The starting design was a 64-residue minibinder against a glutaredoxin from Tylenchina, whose sequence here may be a single domain of that protein.

Target: MSTITDVAQFEEFTKKTGLNLVLFGANWSDVSEKLQNVLKELSTDLSGKFDYSYVDAEDVAEASLATNIEAVPTVVFFKDGKNVHRIDGFHPTEIRNVIITQSFSTETGGKNVEVKDLNTRLKELINKDRVTLFMKGLPAQPRCGFSRTMVQLLNDHKVKFYAFDILSDEEVRQGLKKYSDWPTYPQLYLDGELLGGLDVVKEEFENPEFLSKLPKIA

Starting design: MELEEVPLDPDRREFVERMYDKFSDYQGPVAFFLVRFKGEWYVLELRGDRAILYRYRRGRHSHR

A model of the two together, with the target as the first chain:
Amino acid sequence: MSTITDVAQFEEFTKKTGLNLVLFGANWSDVSEKLQNVLKELSTDLSGKFDYSYVDAEDVAEASLATNIEAVPTVVFFKDGKNVHRIDGFHPTEIRNVIITQSFSTETGGKNVEVKDLNTRLKELINKDRVTLFMKGLPAQPRCGFSRTMVQLLNDHKVKFYAFDILSDEEVRQGLKKYSDWPTYPQLYLDGELLGGLDVVKEEFENPEFLSKLPKIA
Amino acid sequence: MELEEVPLDPDRREFVERMYDKFSDYQGPVAFFLVRFKGEWYVLELRGDRAILYRYRRGRHSHR
């Protein structure tokens, strides 16, 4: 994997034909190193489909400013000199999917966004049970600390709930943020209405009258 | 590492929550990320359900 050390190298790399990925990272960051290794593996698996390079976001500040980098690691996708996609954070599966989509022929213009269908699906998921939790991971194996704490809170009060892993479905993950006007996970719903995230639910659970309304397991 | 915690006013709290959403999929026991807020770099620590913002100080590399 080549390393870009100045803005001139960055511009030369990103203007190349084909699909060119830039990983913005930090040299001291273990997560950036792990994502570098993911890109190396993807380069082997999808040989000839893309090229990639690494930028230390602090060392090449001009590149970071030009791409409006807010966090590291971030992967930015350039196709034939144009910035076409970005993935903030550590998302190996999403990177693979975008490489596959971008390296095949032109976008399918016939994919109609079925907003009504998505909203109907979101309503169905929200109403799977009286209490529905949208979280990162599943209750048996939460994938973030906020999701783990929410599960613990619900279990401590023996609340019966349905859980949906938003990491398994990007359409739901992004769509529910818009649907509820709530940008983070976990999100807890009661009887089809958003209660909120962890902080709001903790506060509500201090009220015994509210707790008495919730469905219980045993 | 000398890290100075930054108090979270409403704007910083909103930013930290957005950054937590971007990075909380990572399953390491402790994770530090370089983040940028209003033109300045910070270090974000994610540990379980905690997110802590620190001032970033250049010169943590082995060079003078």

All structures and effects on binding below were computed predictions, plausible estimates that were never measured.

The binder's second strand ran alongside a target loop, with binder Leu34 and Arg36 making backbone hydrogen bonds to target Val72 and Glu70. Side chains from its sheet gathered around target Trp28. Its first helix set Phe23 against target Ala71, Val72 and Gly89, and paired Asp21 with target Lys136 and Lys177. In the following loop, binder Tyr26 lay against target Val31, Lys34 and Phe90. Each mutant was made from the running best, initially this design, and compared with it.

The first mutation, Phe33 to Asp, replaced a ring on the binder's second strand that rested on target Val31 and Pro73. Computed binding went down, and Phe33 stayed. The mutant could not be placed reliably, so its contacts were unknown, but a carboxylate was probably a poor match for these nonpolar neighbours.

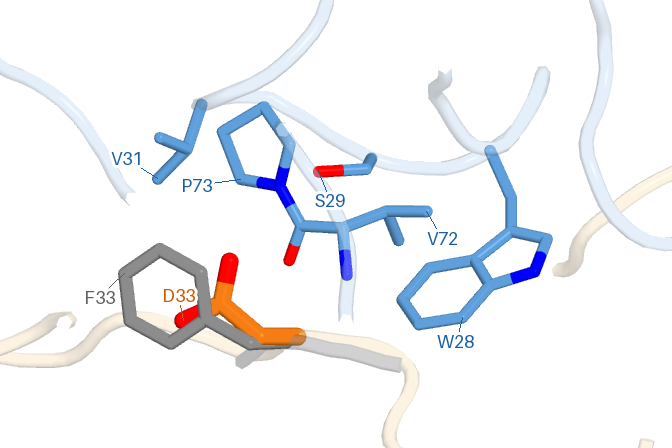
Phe33 to Asp is shown with the old side chain in gray, the new one in orange, and target residues including Val31 and Pro73 in blue. These views use one predicted model apiece and draw its polar contacts as dashes; the text follows the consensus of the predictions, so the two can differ.

On the fourth strand, binder Tyr56, which touched target Trp28 and hydrogen-bonded to target Glu58, was changed to Phe. The result was a predicted loss. No dependable pose emerged, but since Phe lacks only the hydroxyl, the bond to Glu58 likely mattered.

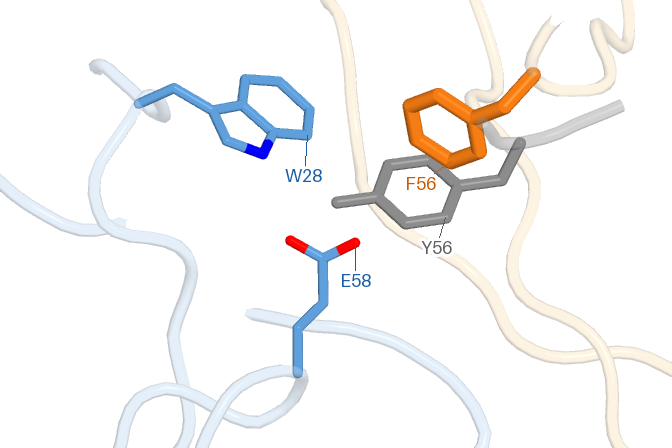
Tyr56 to Phe is shown beside target Trp28 and Glu58.

Arg18 to Asn altered a residue of the binder's first helix that formed a salt bridge with target Glu70. Predicted affinity hardly moved, and Arg18 was retained. Asn had no consistent contact with the target, suggesting that the bridge contributed little.

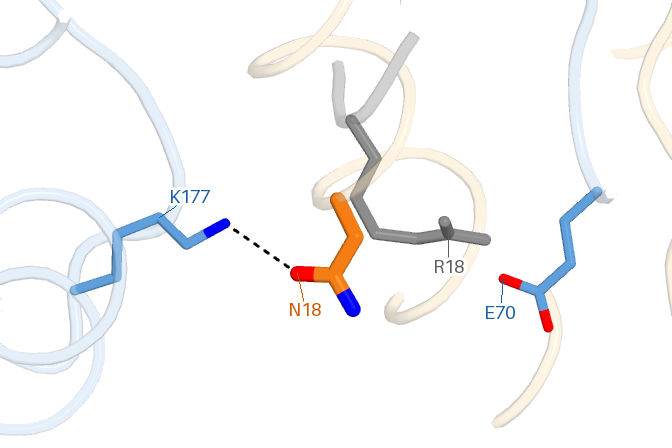
Arg18 to Asn appears with target Glu70 and Lys177.

Next, binder Tyr56 was changed to Arg, replacing the side chain that lay against target Trp28 and bonded to target Glu58. This gave a predicted gain, and the mutant became the running best. Arg56 formed a salt bridge with Glu58, while packing on Trp28 disappeared both here and at binder Phe32, and binder Arg58 stopped packing on Glu58. A charged partner for the target's carboxylate apparently outweighed those losses.

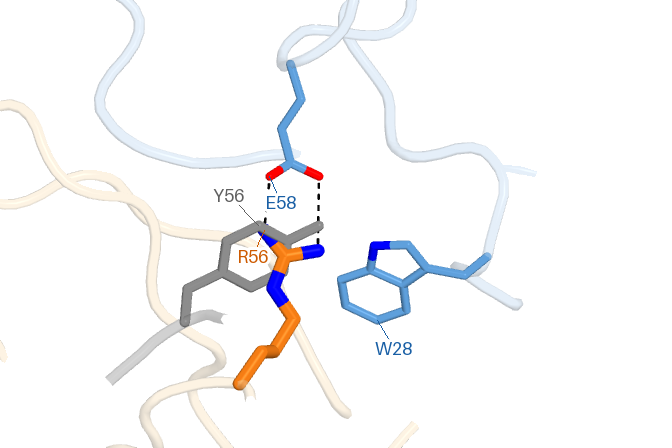
Target Trp28 and Glu58 are drawn around Tyr56 to Arg.

Leu34 to Tyr changed a second-strand binder residue that now nestled among target Ala26, Trp28, Glu58 and Val72. The mutation was expected to reduce affinity. Tyr kept the backbone bond to Val72 and added a hydrogen bond to Glu58, but no longer packed on Val72, and binder Val43 came away from Trp28. The larger ring probably fitted this space less well than leucine.

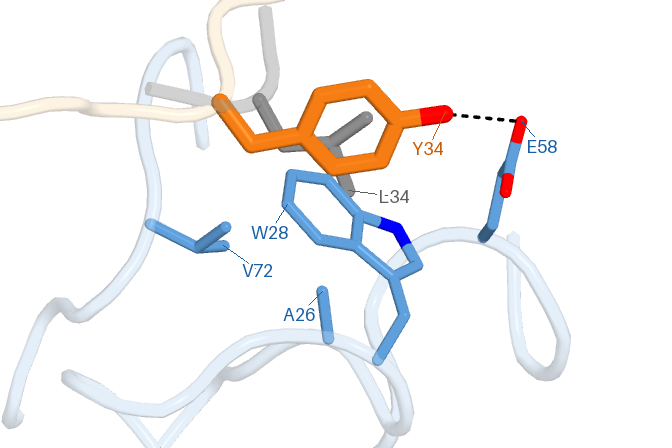
Leu34 to Tyr is shown among target Ala26, Trp28, Glu58 and Val72.

On the binder's third strand, Val43 to Leu lengthened a side chain that leaned on target Trp28. Computed binding fell. Leu still reached Trp28, and binder Trp41 gained contact with target Val72, but binder Met1 lost Trp28 and binder Leu34 lost target Ala26. The extra bulk may have unsettled a closely fitted cluster.

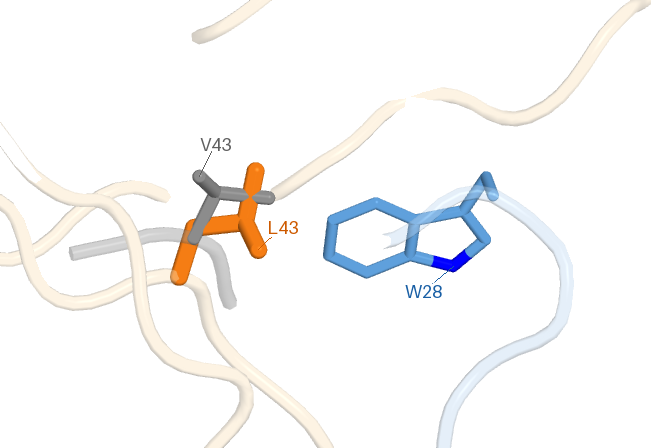
Val43 to Leu is drawn next to target Trp28.

At the binder's N terminus, Met1 to Val replaced another neighbour of target Trp28. A predicted loss followed. Val made no lasting contact, perhaps because its short, branched side chain lacked the reach of methionine.

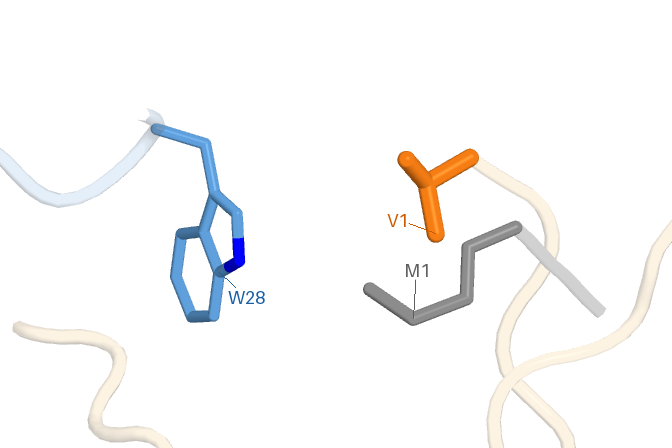
Met1 to Val appears with target Trp28.

Binder Met19, in the first helix, only grazed target Glu70 and Ala71 before it was changed to Leu. Computed binding stayed level, so the mutation was not carried forward. Leu settled against Ala71, and contacts appeared elsewhere, including binder Phe23 with target Asp88. Either hydrophobic side chain seemed adequate, and the added contacts brought no evident benefit.

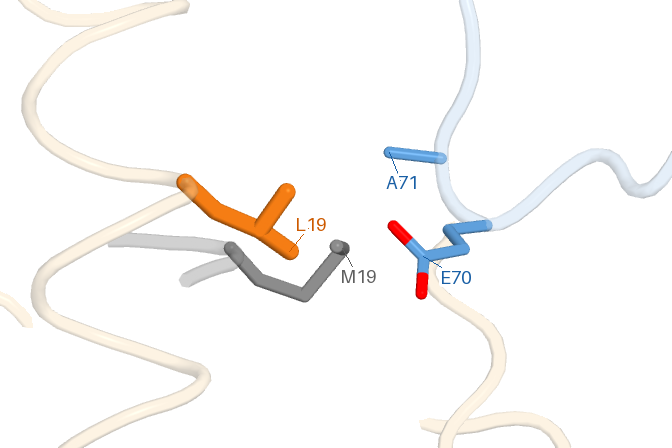
Met19 to Leu is shown beside target Glu70 and Ala71.

Glu40 to Arg reversed the charge of a third-strand binder residue with no stable target contact. The mutation was predicted to be neutral and was set aside. Arg found no partner either, which probably explained the indifference.

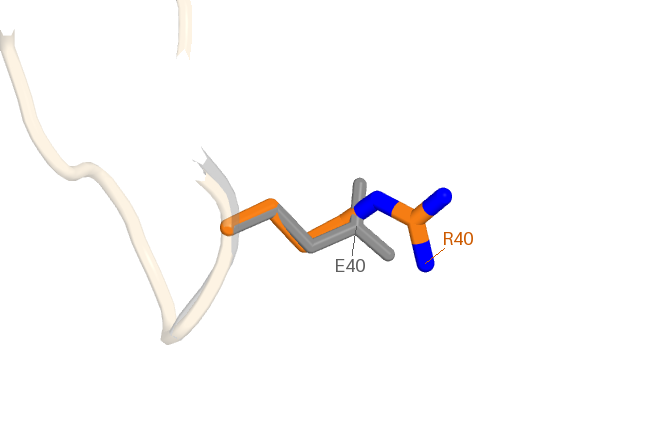
Glu40 to Arg is shown with the old binder laid onto the new pose and no target residue near enough to draw.

Arg56 to Trp put a large aromatic group where the binder had a salt bridge to target Glu58. Predicted affinity dropped, and Arg56 remained. Trp merely brushed Glu58. Together with the Tyr and Phe variants, this suggested that the position depended more on a good polar partner for Glu58 than on ring surface.

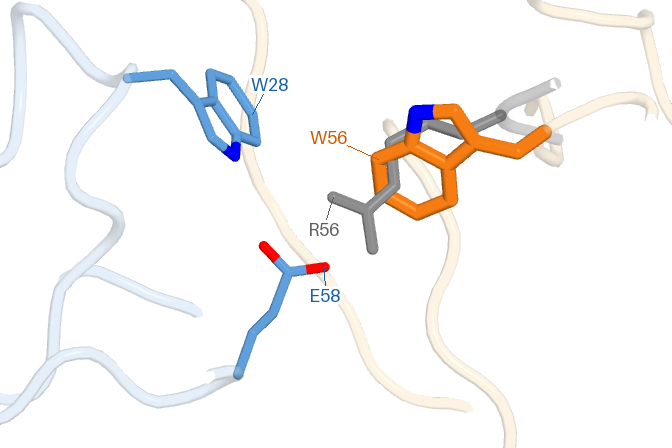
Arg56 to Trp is drawn with target Trp28 and Glu58.

Met19 to Asn placed a short polar side chain at the binder position that skimmed target Glu70 and Ala71. Computed binding went down. Asn touched the same residues just as lightly, and binder Lys22 and Asp25 even gained interactions, so the contacts did not explain the loss. Since Leu was tolerated, the helix may have needed a hydrophobic, helix-favoring residue here.

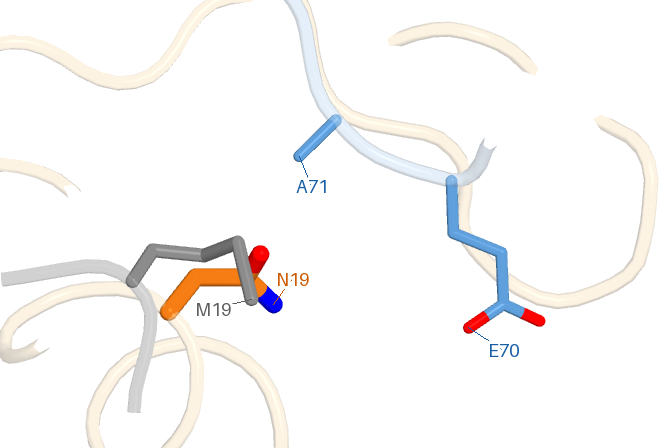
Target Glu70 and Ala71 accompany Met19 to Asn.

Near the end of the same helix, binder Ser24, which hydrogen-bonded to target Lys136, was changed to Met. This was expected to reduce affinity. Met spread over target Lys136, Arg143 and Leu167, but the hydrogen bond vanished, as did the one from binder Asp21 to the backbone of target Tyr185. In this charged region, added packing apparently could not repay the lost polar bonds.

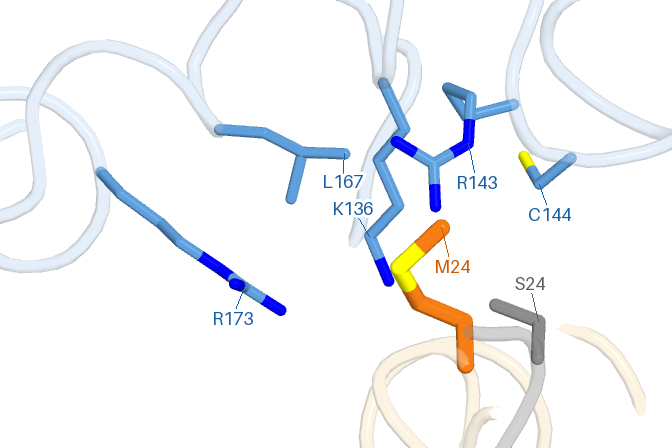
Ser24 to Met is shown with target residues including Lys136, Arg143 and Leu167.

Lys22 to Ile, also in the binder's first helix, replaced a side chain that lay along target Asp88 and formed a salt bridge with it. Computed binding went up sharply, making this mutant the running best. Ile packed against both Asp88 and target Ala71, and binder Met19 closed onto Ala71 as binder Val35 left it. Covering the small nonpolar alanine was probably worth more than a flexible lysine's salt bridge, which must compete with water.

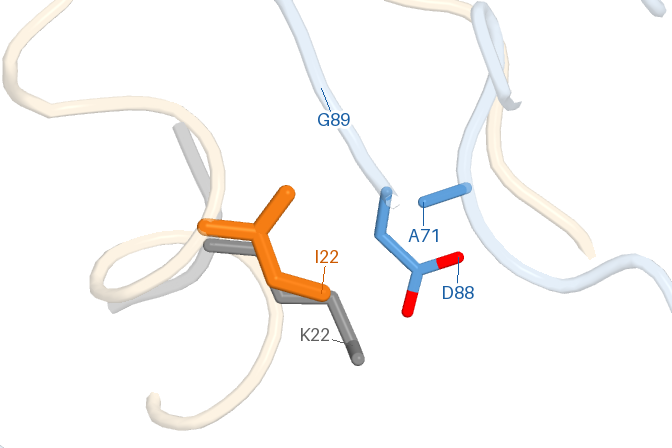
Lys22 to Ile appears beside target Ala71, Asp88 and Gly89.

In the loop after that helix, binder Gly28, in only glancing contact with target Lys34, was changed to Glu. The mutation was expected to enhance affinity and joined the running best. Glu formed a salt bridge with Lys34, binder Phe32 returned to target Trp28, and binder Asp21 gained a backbone hydrogen bond to target Arg173. The bridge was not necessarily the cause, since replacing a flexible glycine might itself have steadied the loop.

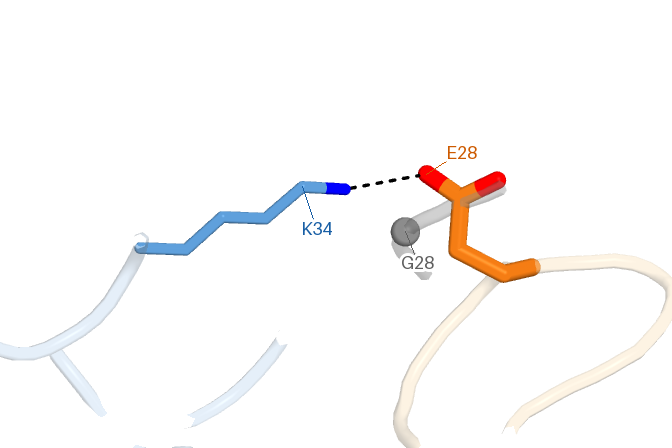
Gly28 to Glu is drawn with target Lys34.

Phe32 to Val shrank a second-strand binder residue that rested on target Trp28. There was no clear predicted change, and Phe32 was kept. Val also touched Trp28, so a smaller hydrophobic group seemed to suffice.

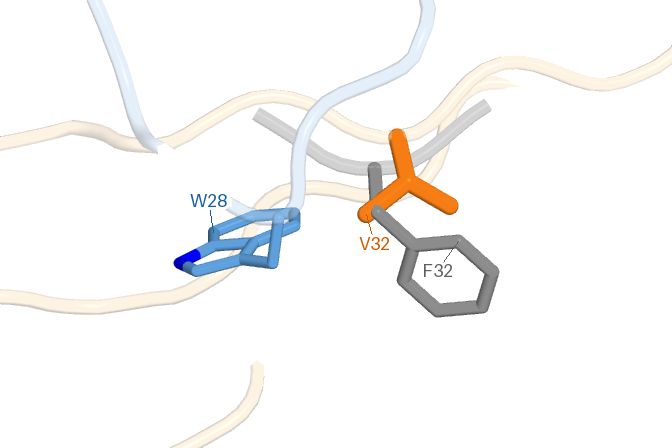
Phe32 to Val is shown next to target Trp28.

Glu28 to Arg reversed the binder's charge at the salt bridge with target Lys34. Computed binding was about the same, and Glu28 stayed. Arg sat close to the like-charged Lys34, while binder Tyr26 moved its hydrogen bond from Lys34 to target Asp30. With either charge tolerated, the earlier gain more likely came from replacing glycine than from the ion pair.

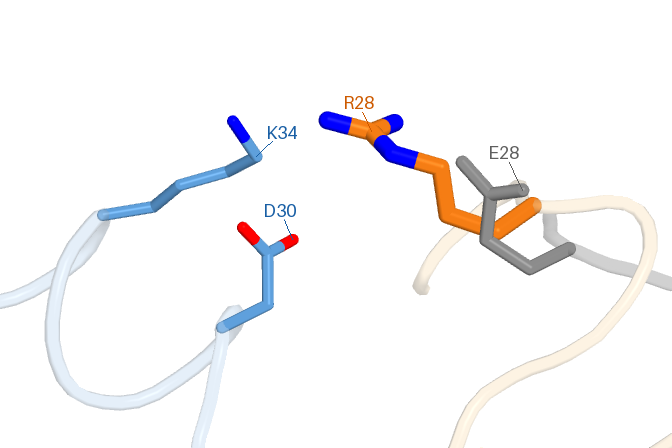
Glu28 to Arg appears with target Asp30 and Lys34.

In the binder's first helix, Glu17 to Arg changed a residue that scarcely reached target Thr184. Predicted affinity held steady, leaving the running best unchanged. Arg only brushed target Phe146 and Thr184, consistent with a peripheral position where charge mattered little.

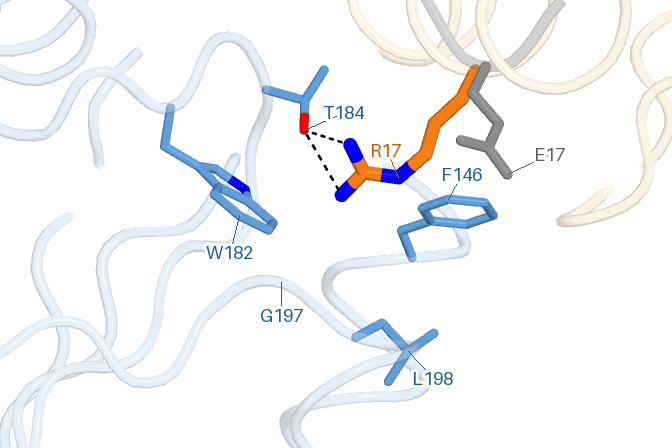
Glu17 to Arg is shown with target residues including Phe146 and Thr184.

Asp25 to Gln removed the charge from a binder loop residue that touched target Leu167 and formed a salt bridge with target Arg173. Neither a gain nor a loss was predicted, and Asp25 was retained. Gln gave up those contacts and lay against target Arg143, so the bridge was apparently dispensable or offset by the new packing.

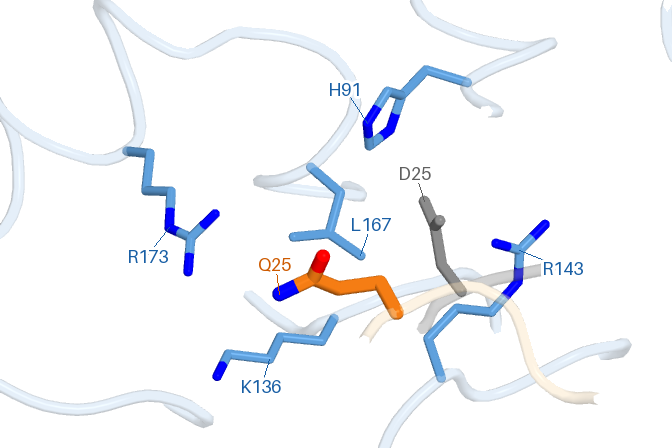
Asp25 to Gln is drawn with target residues including Arg143, Leu167 and Arg173.

The best design overall combined Tyr56 to Arg, Lys22 to Ile and Gly28 to Glu. It showed a large predicted gain over the start, and its interface was modelled with confidence.

Final design: MELEEVPLDPDRREFVERMYDIFSDYQEPVAFFLVRFKGEWYVLELRGDRAILYRRRRGRHSHR

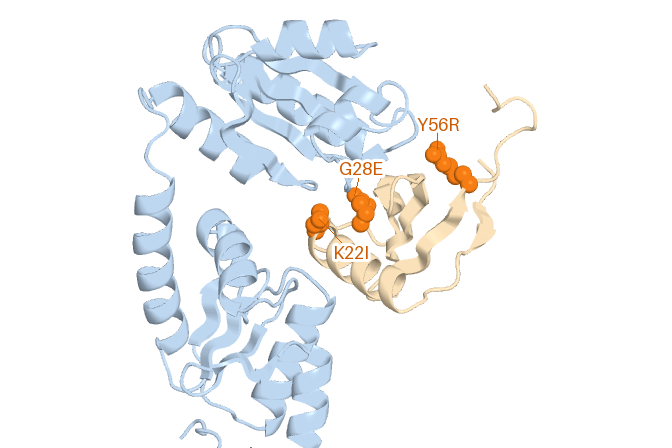
The final complex is shown with the target in pale blue, the binder in pale orange, and the side chains that differ from the start as orange spheres.

The predictions favored a binder that paired its second strand with the backbone of target Glu70 and Val72 and surrounded that pairing with well-fitted hydrophobic side chains. Binder Phe33 suited target Val31, while binder Leu34, Val43 and Met1 suited the area around target Trp28. On the helix, the strongest preference was for Ile at binder position 22, against target Ala71 and Asp88, with Met or Leu at position 19. Binder Asp21, Phe23, Tyr26, Arg36 and Trp41 were also well engaged, although no mutant tested them.

Among polar groups, the predictions favored Arg at binder position 56, facing target Glu58, and a small hydrogen-bonding Ser at 24, facing target Lys136. Position 28 did better with Glu than with glycine, and Arg served about as well. Charge mattered little at binder positions 17, 18, 25 and 40. The changes to avoid, each a predicted loss, were Asp at 33, Asn at 19, Val at 1, Phe or Trp at 56, and extra bulk at 24, 34 or 43.